Q: The target is 40S ribosomal protein S24: MADGTATIRTRKFLTNRLLQRKQMVVDVLHPGRPNVSKAEIREKLAKVYKTTADVIFCFGFKTAYGGGRSTGFALIYDSLDFAKKFETKVSLNQTWSL

The starting nanobody, numbered sequentially like the target, is: QVQLQESGGGLVQAGGSLRLSCAASGSISSFSFIGWYRQAPGKEREFVAAIILGRILLYADSVKGRFTISRDNAKNTVYLQMNSLKPEDTAVYYCAVERYSDPDPQYWGQGTQVTVSS

Co-folded model of the target and the binder:
């Protein structure tokens, strides 16, 4: 029924060339819907960044008081191979300001 | 099922320091997202700091340079070191975690009060 009414905007965008990924804050506007799934957010981001959902990882999405708006974080890797290697490798401390 | 318990809150004078702890009932190395949020009276809960994938540190602009998030996997505990505290930092502080799974539920603690007097 109701379907693609969610709108995605990104901010605090950062390209990390060493880790072959993009890092961003994602805002989701979803009036009339209580939540938007991580799967839907990944698909929408894949379209915006002309890639596939399997290199997109979403974290910490919180719906604002009053509903209809959510904010969270996303990582988009250049390739699945990089995503798999990095996710199993050495922990690196990196600071990313909002 | 994950249980979280925050501690370390209290009353402190402006310019002081506090360290908050969030003890988890399970291994914290399995969490893809570990975060601190806060809620002041009459305001929405707001983001403070997070560790993503065990290595990416995020901070809200309002706390960057003053707060440090960290973790101790052996103790299954997450920390928020808060320095140079301001009255504006007064809030209930909550920790939250996610495992990267589908479905991927969030787990929350009950909160700890931090009060910063001028």
């Amino acid at each position: 029924m109701a379907d693609g009414t969610a709108t995605i905007r990104t901010r605090k965008f950062l390209t990390n060339r060493l880790l072959q990924r993009k890092q961003m804050v994602v805002d989701v506007l979803h009036p009339g819907r209580p939540n938007v799934s991580k799967a839907e957010i990944r698909e929408k981001l894949a379209k915006v960044y002309k890639t596939t959902a399997d290199v997109i990882f979403c974290f910490g999405f919180k719906t604002a008081y009053g509903g209809g708006r959510s904010t969270g974080f996303a990582l988009i890797y250049d390739s699945l191979d990089f995503a798999k290697k990095f996710e199993t490798k050495v922990s690196l401390n990196q600071t990313w300001s909002l | 099922q994950v249980q979280l318990q925050e501690s370390g809150g209290g009353l402190v004078q402006a310019g002081g320091s506090l360290r908050l702890s969030c003890a988890a009932s399970g291994s914290i190395s399995s969490f893809s997202f570990i975060g601190w949020y806060r809620q002041a009276p009459g305001k929405e809960r707001e983001f403070v700091a997070a560790i993503i994938l065990g290595r990416i540190l995020l901070y809200a602009d309002s706390v960057k340079g003053r707060f440090t998030i960290s973790r101790d996997n052996a103790k299954n505990t997450v920390y928020l070191q808060m320095n140079s505290l301001k009255p504006e930092d007064t809030a209930v502080y909550y920790c939250a975690v996610e495992r990267y799974s589908d479905p991927d539920p969030q787990y929350w603690g009950q909160g700890t009060q931090v009060t910063v007097s001028s």

A: All structures and binding effects here are computed, not measured.

Q: Does changing the binder's phenylalanine 33 to leucine, isoleucine 56 to tyrosine and glutamate 98 to aspartate damage the interface?

A: Yes, predicted binding suffers greatly. In the parent, Phe33 lies against target Phe59, Gly60 and Phe73, Ile56 meets target Arg21 and Leu75, and Glu98 forms a salt bridge with target Lys38. The mutant has no reliable pose, and no single edit can be blamed.

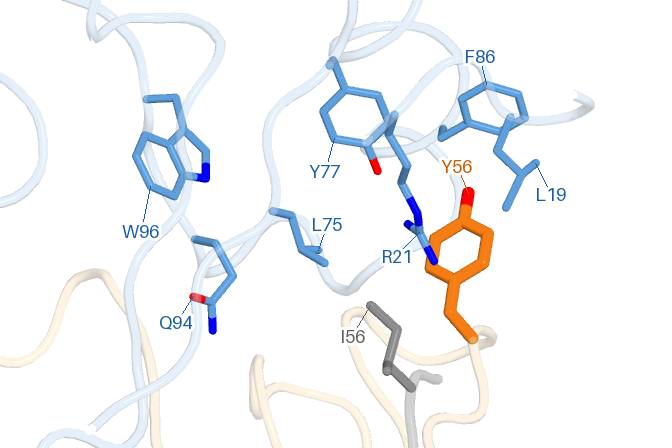
Isoleucine 56 to tyrosine, old side chain gray and new orange, with target Arg21, Leu75 and Trp96 in blue. Dashes in these pictures mark polar contacts in a single prediction; the description keeps to bonds found in a majority of the models.

Q: Could phenylalanine 33 to arginine, with leucine 57 to isoleucine, boost affinity?

A: No, it sharply reduces predicted binding, leaving the binder's placement uncertain. Binder Leu57 bonds to target Gln94 and Trp96 through its backbone, as isoleucine could, so the likelier culprit is a charge beside the target's phenylalanines.

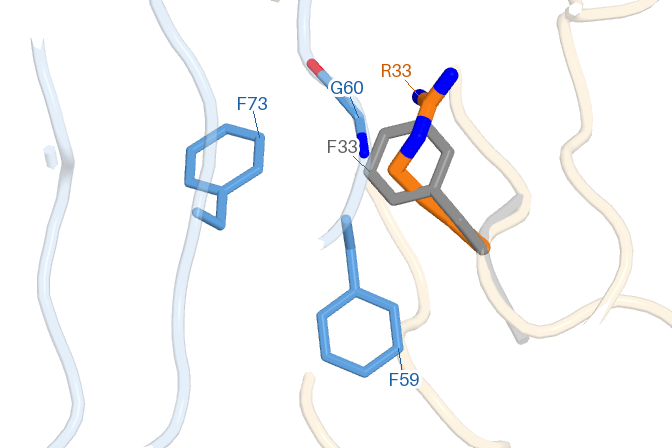
Phenylalanine 33 to arginine, overlaid on the parent's pose near target Phe59, Gly60 and Phe73.

Q: Does the tyrosine 100 to serine mutant enhance binding?

A: No, predicted binding is about level, and the parent stays. The binder loses ring contacts with target Phe57 and Phe59 and a hydrogen bond to Cys58. A new backbone hydrogen bond with target Lys38 may compensate.

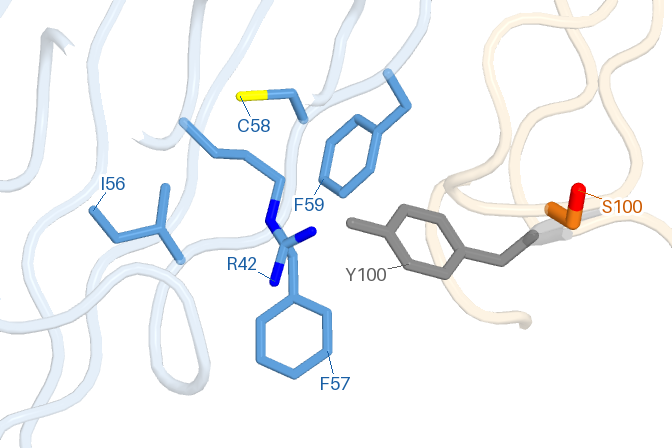
Tyrosine 100 to serine, beside target Phe57, Cys58 and Phe59.

Q: Should glycine 54 to lysine, with glutamate 98 to proline, be avoided?

A: Yes, predicted binding drops steeply, with no dependable pose. Binder Gly54 has no steady partner, whereas Glu98 pairs with target Lys38 and hydrogen-bonds to the backbone of target Gly60. Proline's side chain can do neither, though either edit might also strain the binder's backbone.

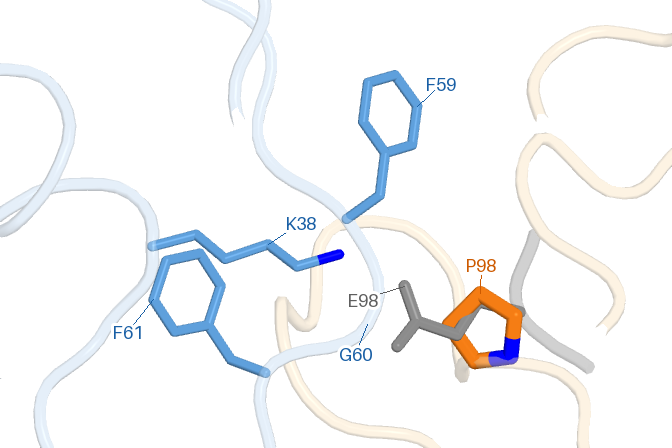
Glutamate 98 to proline, overlaid on the parent's pose near target Lys38 and Gly60.

Q: Can you tell me whether arginine 55 to histidine damages the interface?

A: Binding is predicted to hold, though the edit is not kept. Binder Arg55 touches target Phe86, pairs with Glu87 and bonds to the Gln94 backbone; histidine only grazes target Arg21. Those arginine contacts therefore seem dispensable.

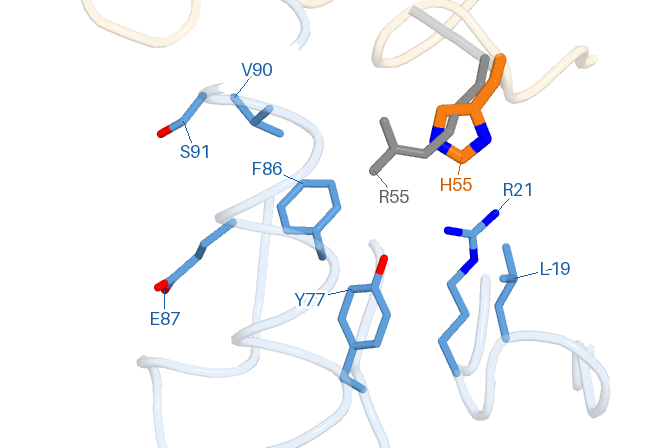
Arginine 55 to histidine, near target Arg21, Phe86 and Glu87.

Q: Could serine 32 to arginine, leucine 57 to methionine and leucine 58 to valine strengthen binding?

A: Yes, they are predicted to, and this mutant becomes the parent. Binder position 32 trades contact with target Phe59 for a salt bridge to Glu87. Binder Met57 preserves the backbone bonds, while Val58 still meets target Phe73 and Trp96 and adds Leu98. The three edits' contributions cannot be separated here.

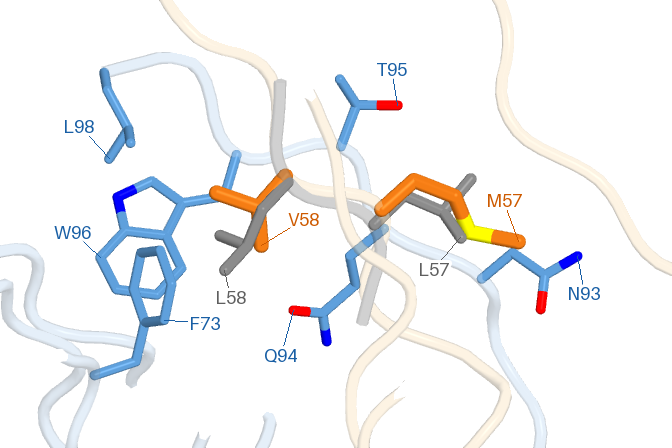
Leucine 57 to methionine and leucine 58 to valine, with target Phe73, Gln94, Trp96 and Leu98.

Q: Does combining arginine 55 to isoleucine, tyrosine 59 to alanine and tyrosine 100 to arginine enhance binding?

A: No, it reduces predicted binding. Binder Ile55 retains only the backbone bond to target Gln94, and Arg100 merely brushes target Lys38. Binder Ala59 loses tyrosine's contact with target Thr95 and its backbone bonds to Trp96 and Leu98. Since positions 55 and 100 tolerate other edits, that loss may matter most.

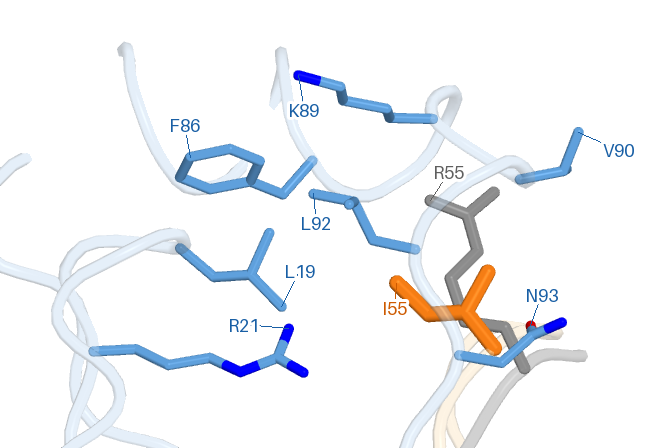
Arginine 55 to isoleucine, near target Phe86 and Val90.

Q: Should I avoid combining arginine 32 to lysine, phenylalanine 33 to histidine and leucine 53 to phenylalanine?

A: Yes, computed binding falls greatly, and no trustworthy pose emerges. Lysine keeps the charge that pairs with target Glu87, but histidine brings polarity to the aromatic patch. Phenylalanine adds bulk where binder Leu53 meets target Phe59, Leu75 and Phe86. Any of them could contribute.

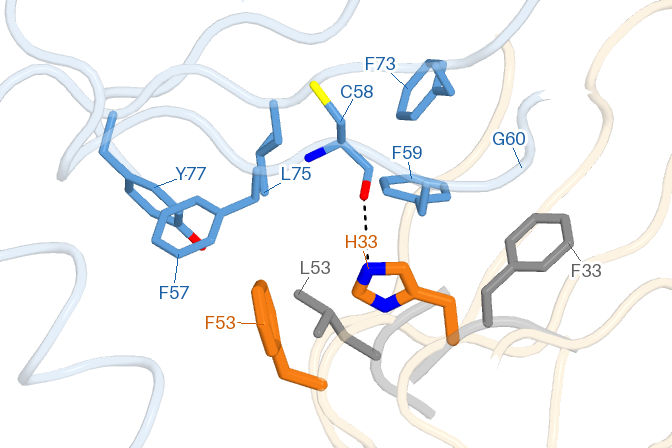
Phenylalanine 33 to histidine and leucine 53 to phenylalanine, with target Phe59, Phe73 and Leu75.

Q: Does glutamine 106 to methionine harm the interface?

A: No, it is expected to benefit binding and is carried forward. Glutamine's hydrogen bond to the backbone of target Phe61 gives way to methionine resting on target Gly60. A flexible, nonpolar side chain may fit well over glycine's bare backbone.

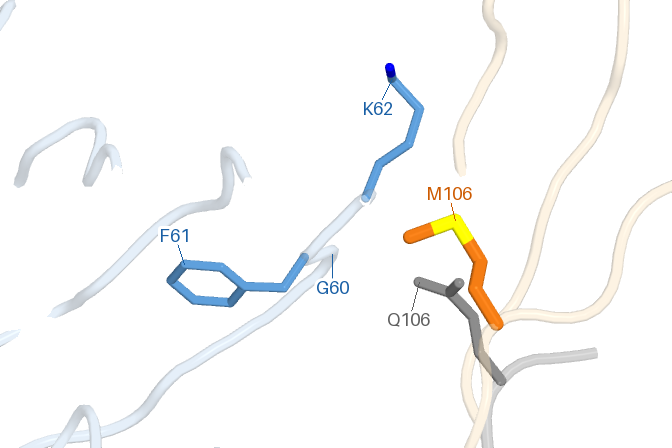
Glutamine 106 to methionine, beside target Gly60, Phe61 and Lys62.

Q: Could glycine 54 to valine, with tyrosine 59 to phenylalanine, raise affinity?

A: No, it lowers the modelled affinity. Binder Phe59 keeps tyrosine's contacts, while position 54 goes from grazing target Asn93 to grazing Val90. Binder Ile56 also loses touch with target Trp96. Perhaps the loop needs glycine's flexibility, but that edit is not isolated.

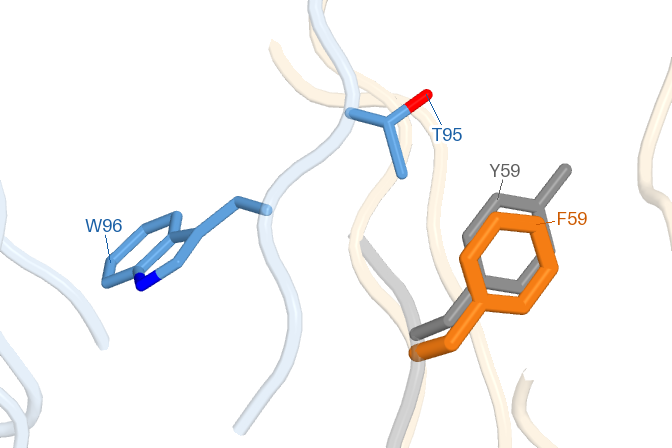
Tyrosine 59 to phenylalanine, beside target Thr95 and Trp96.

Q: Does isoleucine 56 to aspartate, with valine 58 to threonine, enhance binding?

A: No, predicted binding is far weaker, with no settled pose. In the parent, Ile56 covers target Arg21, Leu75 and Trp96, and Val58 covers target Phe73, Trp96 and Leu98. Burying polar groups on this mostly greasy surface is probably costly, even with an arginine nearby.

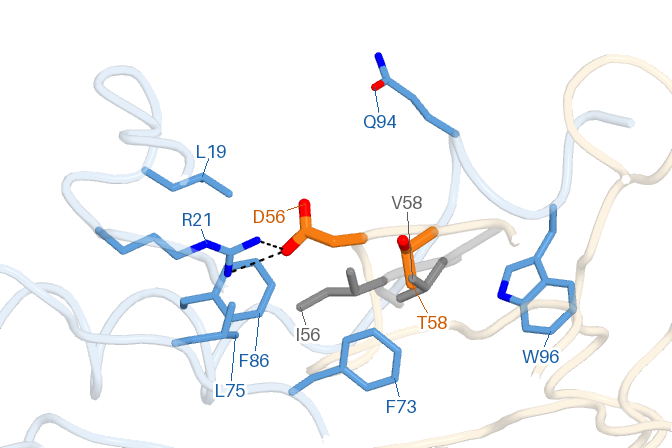
Isoleucine 56 to aspartate and valine 58 to threonine, with target Arg21, Phe73, Leu75 and Trp96.

Q: Should valine 58 to leucine be avoided?

A: Not necessarily; it is predicted to be neutral, and valine stays. Both side chains reach target Phe73, Trp96 and Leu98. This reversal suggests that the earlier gain owes more to binder Arg32 or Met57.

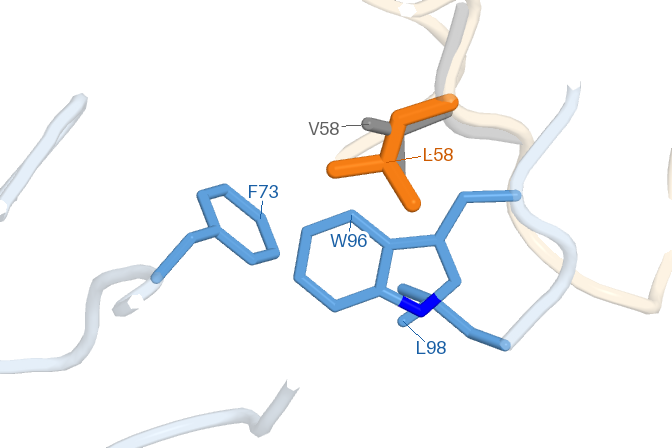
Valine 58 to leucine, among target Phe73, Trp96 and Leu98.

Q: Would phenylalanine 33 to leucine alone damage the interface?

A: Yes, computed binding suffers badly. Leucine keeps contact with target Phe59 but loses Gly60 and Phe73. The binder shifts, bringing its Arg32 near the like-charged target Arg42. Being hydrophobic is apparently not enough; the ring's size and flatness seem to matter.

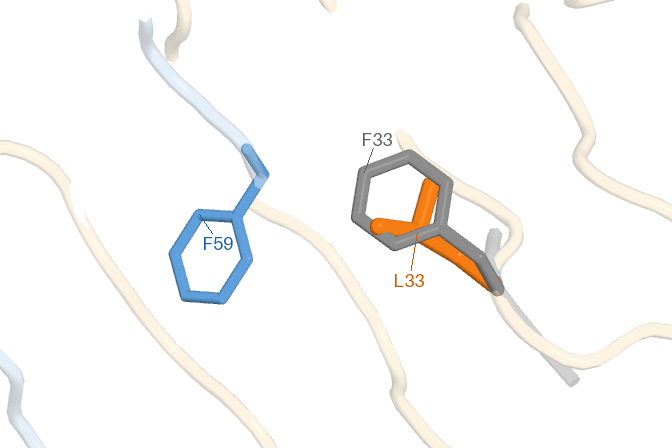
Phenylalanine 33 to leucine, with the two binders superimposed beside target Phe59.

Q: Could leucine 53 to asparagine, glycine 54 to histidine and methionine 57 to arginine boost binding?

A: No, they are expected to reduce it. Binder Asn53 still meets target Phe59 and adds a hydrogen bond to Glu87. Binder Arg57 keeps its backbone bonds but leaves target Asn93, and His54 finds no steady partner. Binder Arg55 loses its backbone bond to target Gln94, suggesting a disturbed loop.

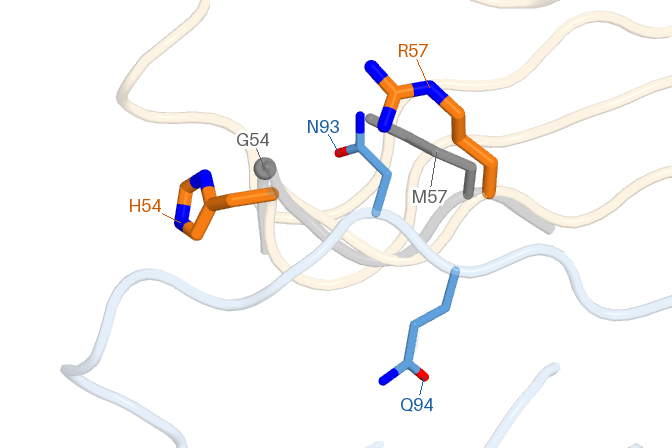
Methionine 57 to arginine and glycine 54 to histidine, near target Asn93 and Gln94.

Q: Does the phenylalanine 33 to glutamate mutant enhance binding?

A: No, it greatly reduces predicted binding and cannot be placed reliably. A carboxylate, which prefers water, is probably a poor substitute for a ring against target Phe59 and Phe73.

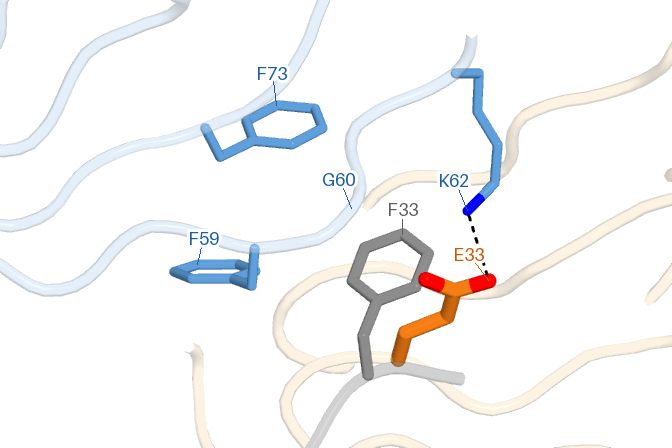
Phenylalanine 33 to glutamate, near target Phe59, Gly60 and Phe73.

Q: Should phenylalanine 33 to asparagine, glycine 54 to histidine and valine 58 to tyrosine be avoided together?

A: Yes, modelled binding plunges, without a credible pose. Losing the binder's Phe33 ring could suffice, although tyrosine may also crowd the space valine fills against target Phe73, Trp96 and Leu98.

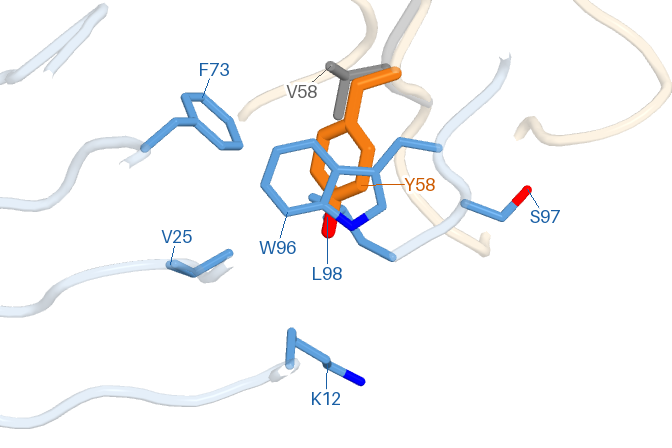
Valine 58 to tyrosine, overlaid on the parent's pose near target Phe73, Trp96 and Leu98.

Q: Does tyrosine 59 to phenylalanine, with tyrosine 100 to glutamate, damage the interface?

A: No, predicted binding benefits, and both edits are kept. Binder Phe59 preserves the contacts with target Thr95, Trp96 and Leu98. Tyr100 has no steady contact in this parent, while glutamate lightly touches target Lys38. Charge attraction may help, but such a faint contact does not fully explain the gain.

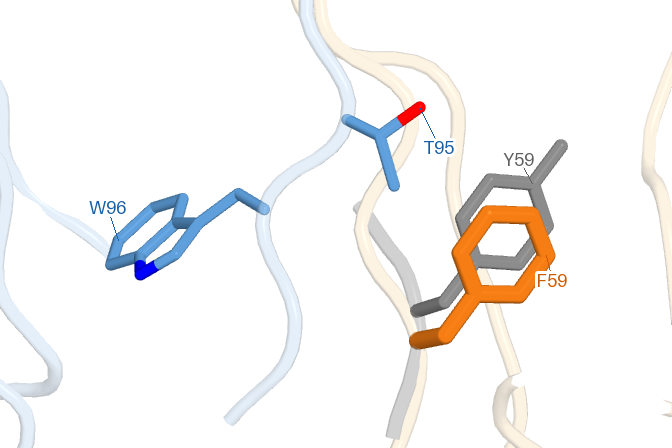
Tyrosine 59 to phenylalanine, with target Thr95 and Trp96.

Q: Could isoleucine 52 to aspartate boost affinity?

A: No, it severely weakens predicted binding, and the pose becomes uncertain. Binder Ile52 rests on target Phe59 and Phe73, so aspartate would presumably bury a charge on that nonpolar patch.

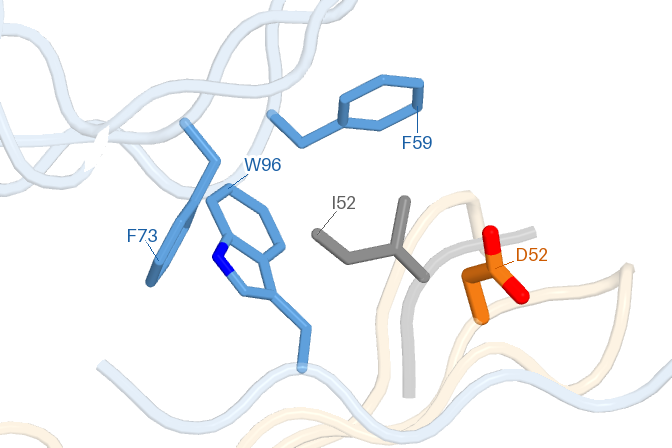
Isoleucine 52 to aspartate, overlaid on the parent's pose near target Phe59, Phe73 and Trp96.

Q: Which design comes out best?

A: The one carrying Arg32, Met57, Val58, Phe59, Glu100 and Met106, predicted to bind far better than the start: QVQLQESGGGLVQAGGSLRLSCAASGSISSFRFIGWYRQAPGKEREFVAAIILGRIMVFADSVKGRFTISRDNAKNTVYLQMNSLKPEDTAVYYCAVERESDPDPMYWGQGTQVTVSS

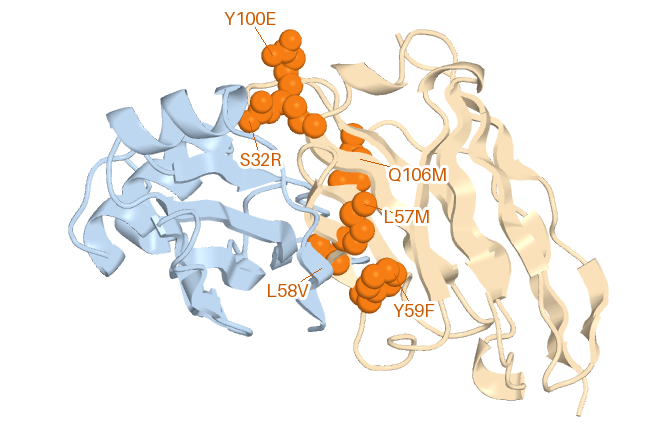
The whole complex, target pale blue and binder pale orange, with changed side chains as orange spheres.

Q: What does this target want from a binder?

A: The predictions favor nonpolar cover for target Phe59 and Phe73, supplied by the binder's Phe33 ring and Ile52. They also favor hydrophobic side chains around target Trp96: isoleucine at binder position 56, and valine or leucine at 58. Binder residues 55, 57 and 59 pair backbone to backbone with target Gln94, Trp96 and Leu98, apparently helped by an aromatic ring at 59.

Around this core, the favored binder sets Met106 against target Gly60, and Glu98 and Glu100 toward target Lys38. The predictions argue against replacing binder Phe33, even with leucine, or putting charge into the hydrophobic core. Binder Gly54 and Glu98 also look worth keeping, though that evidence comes only from combined edits.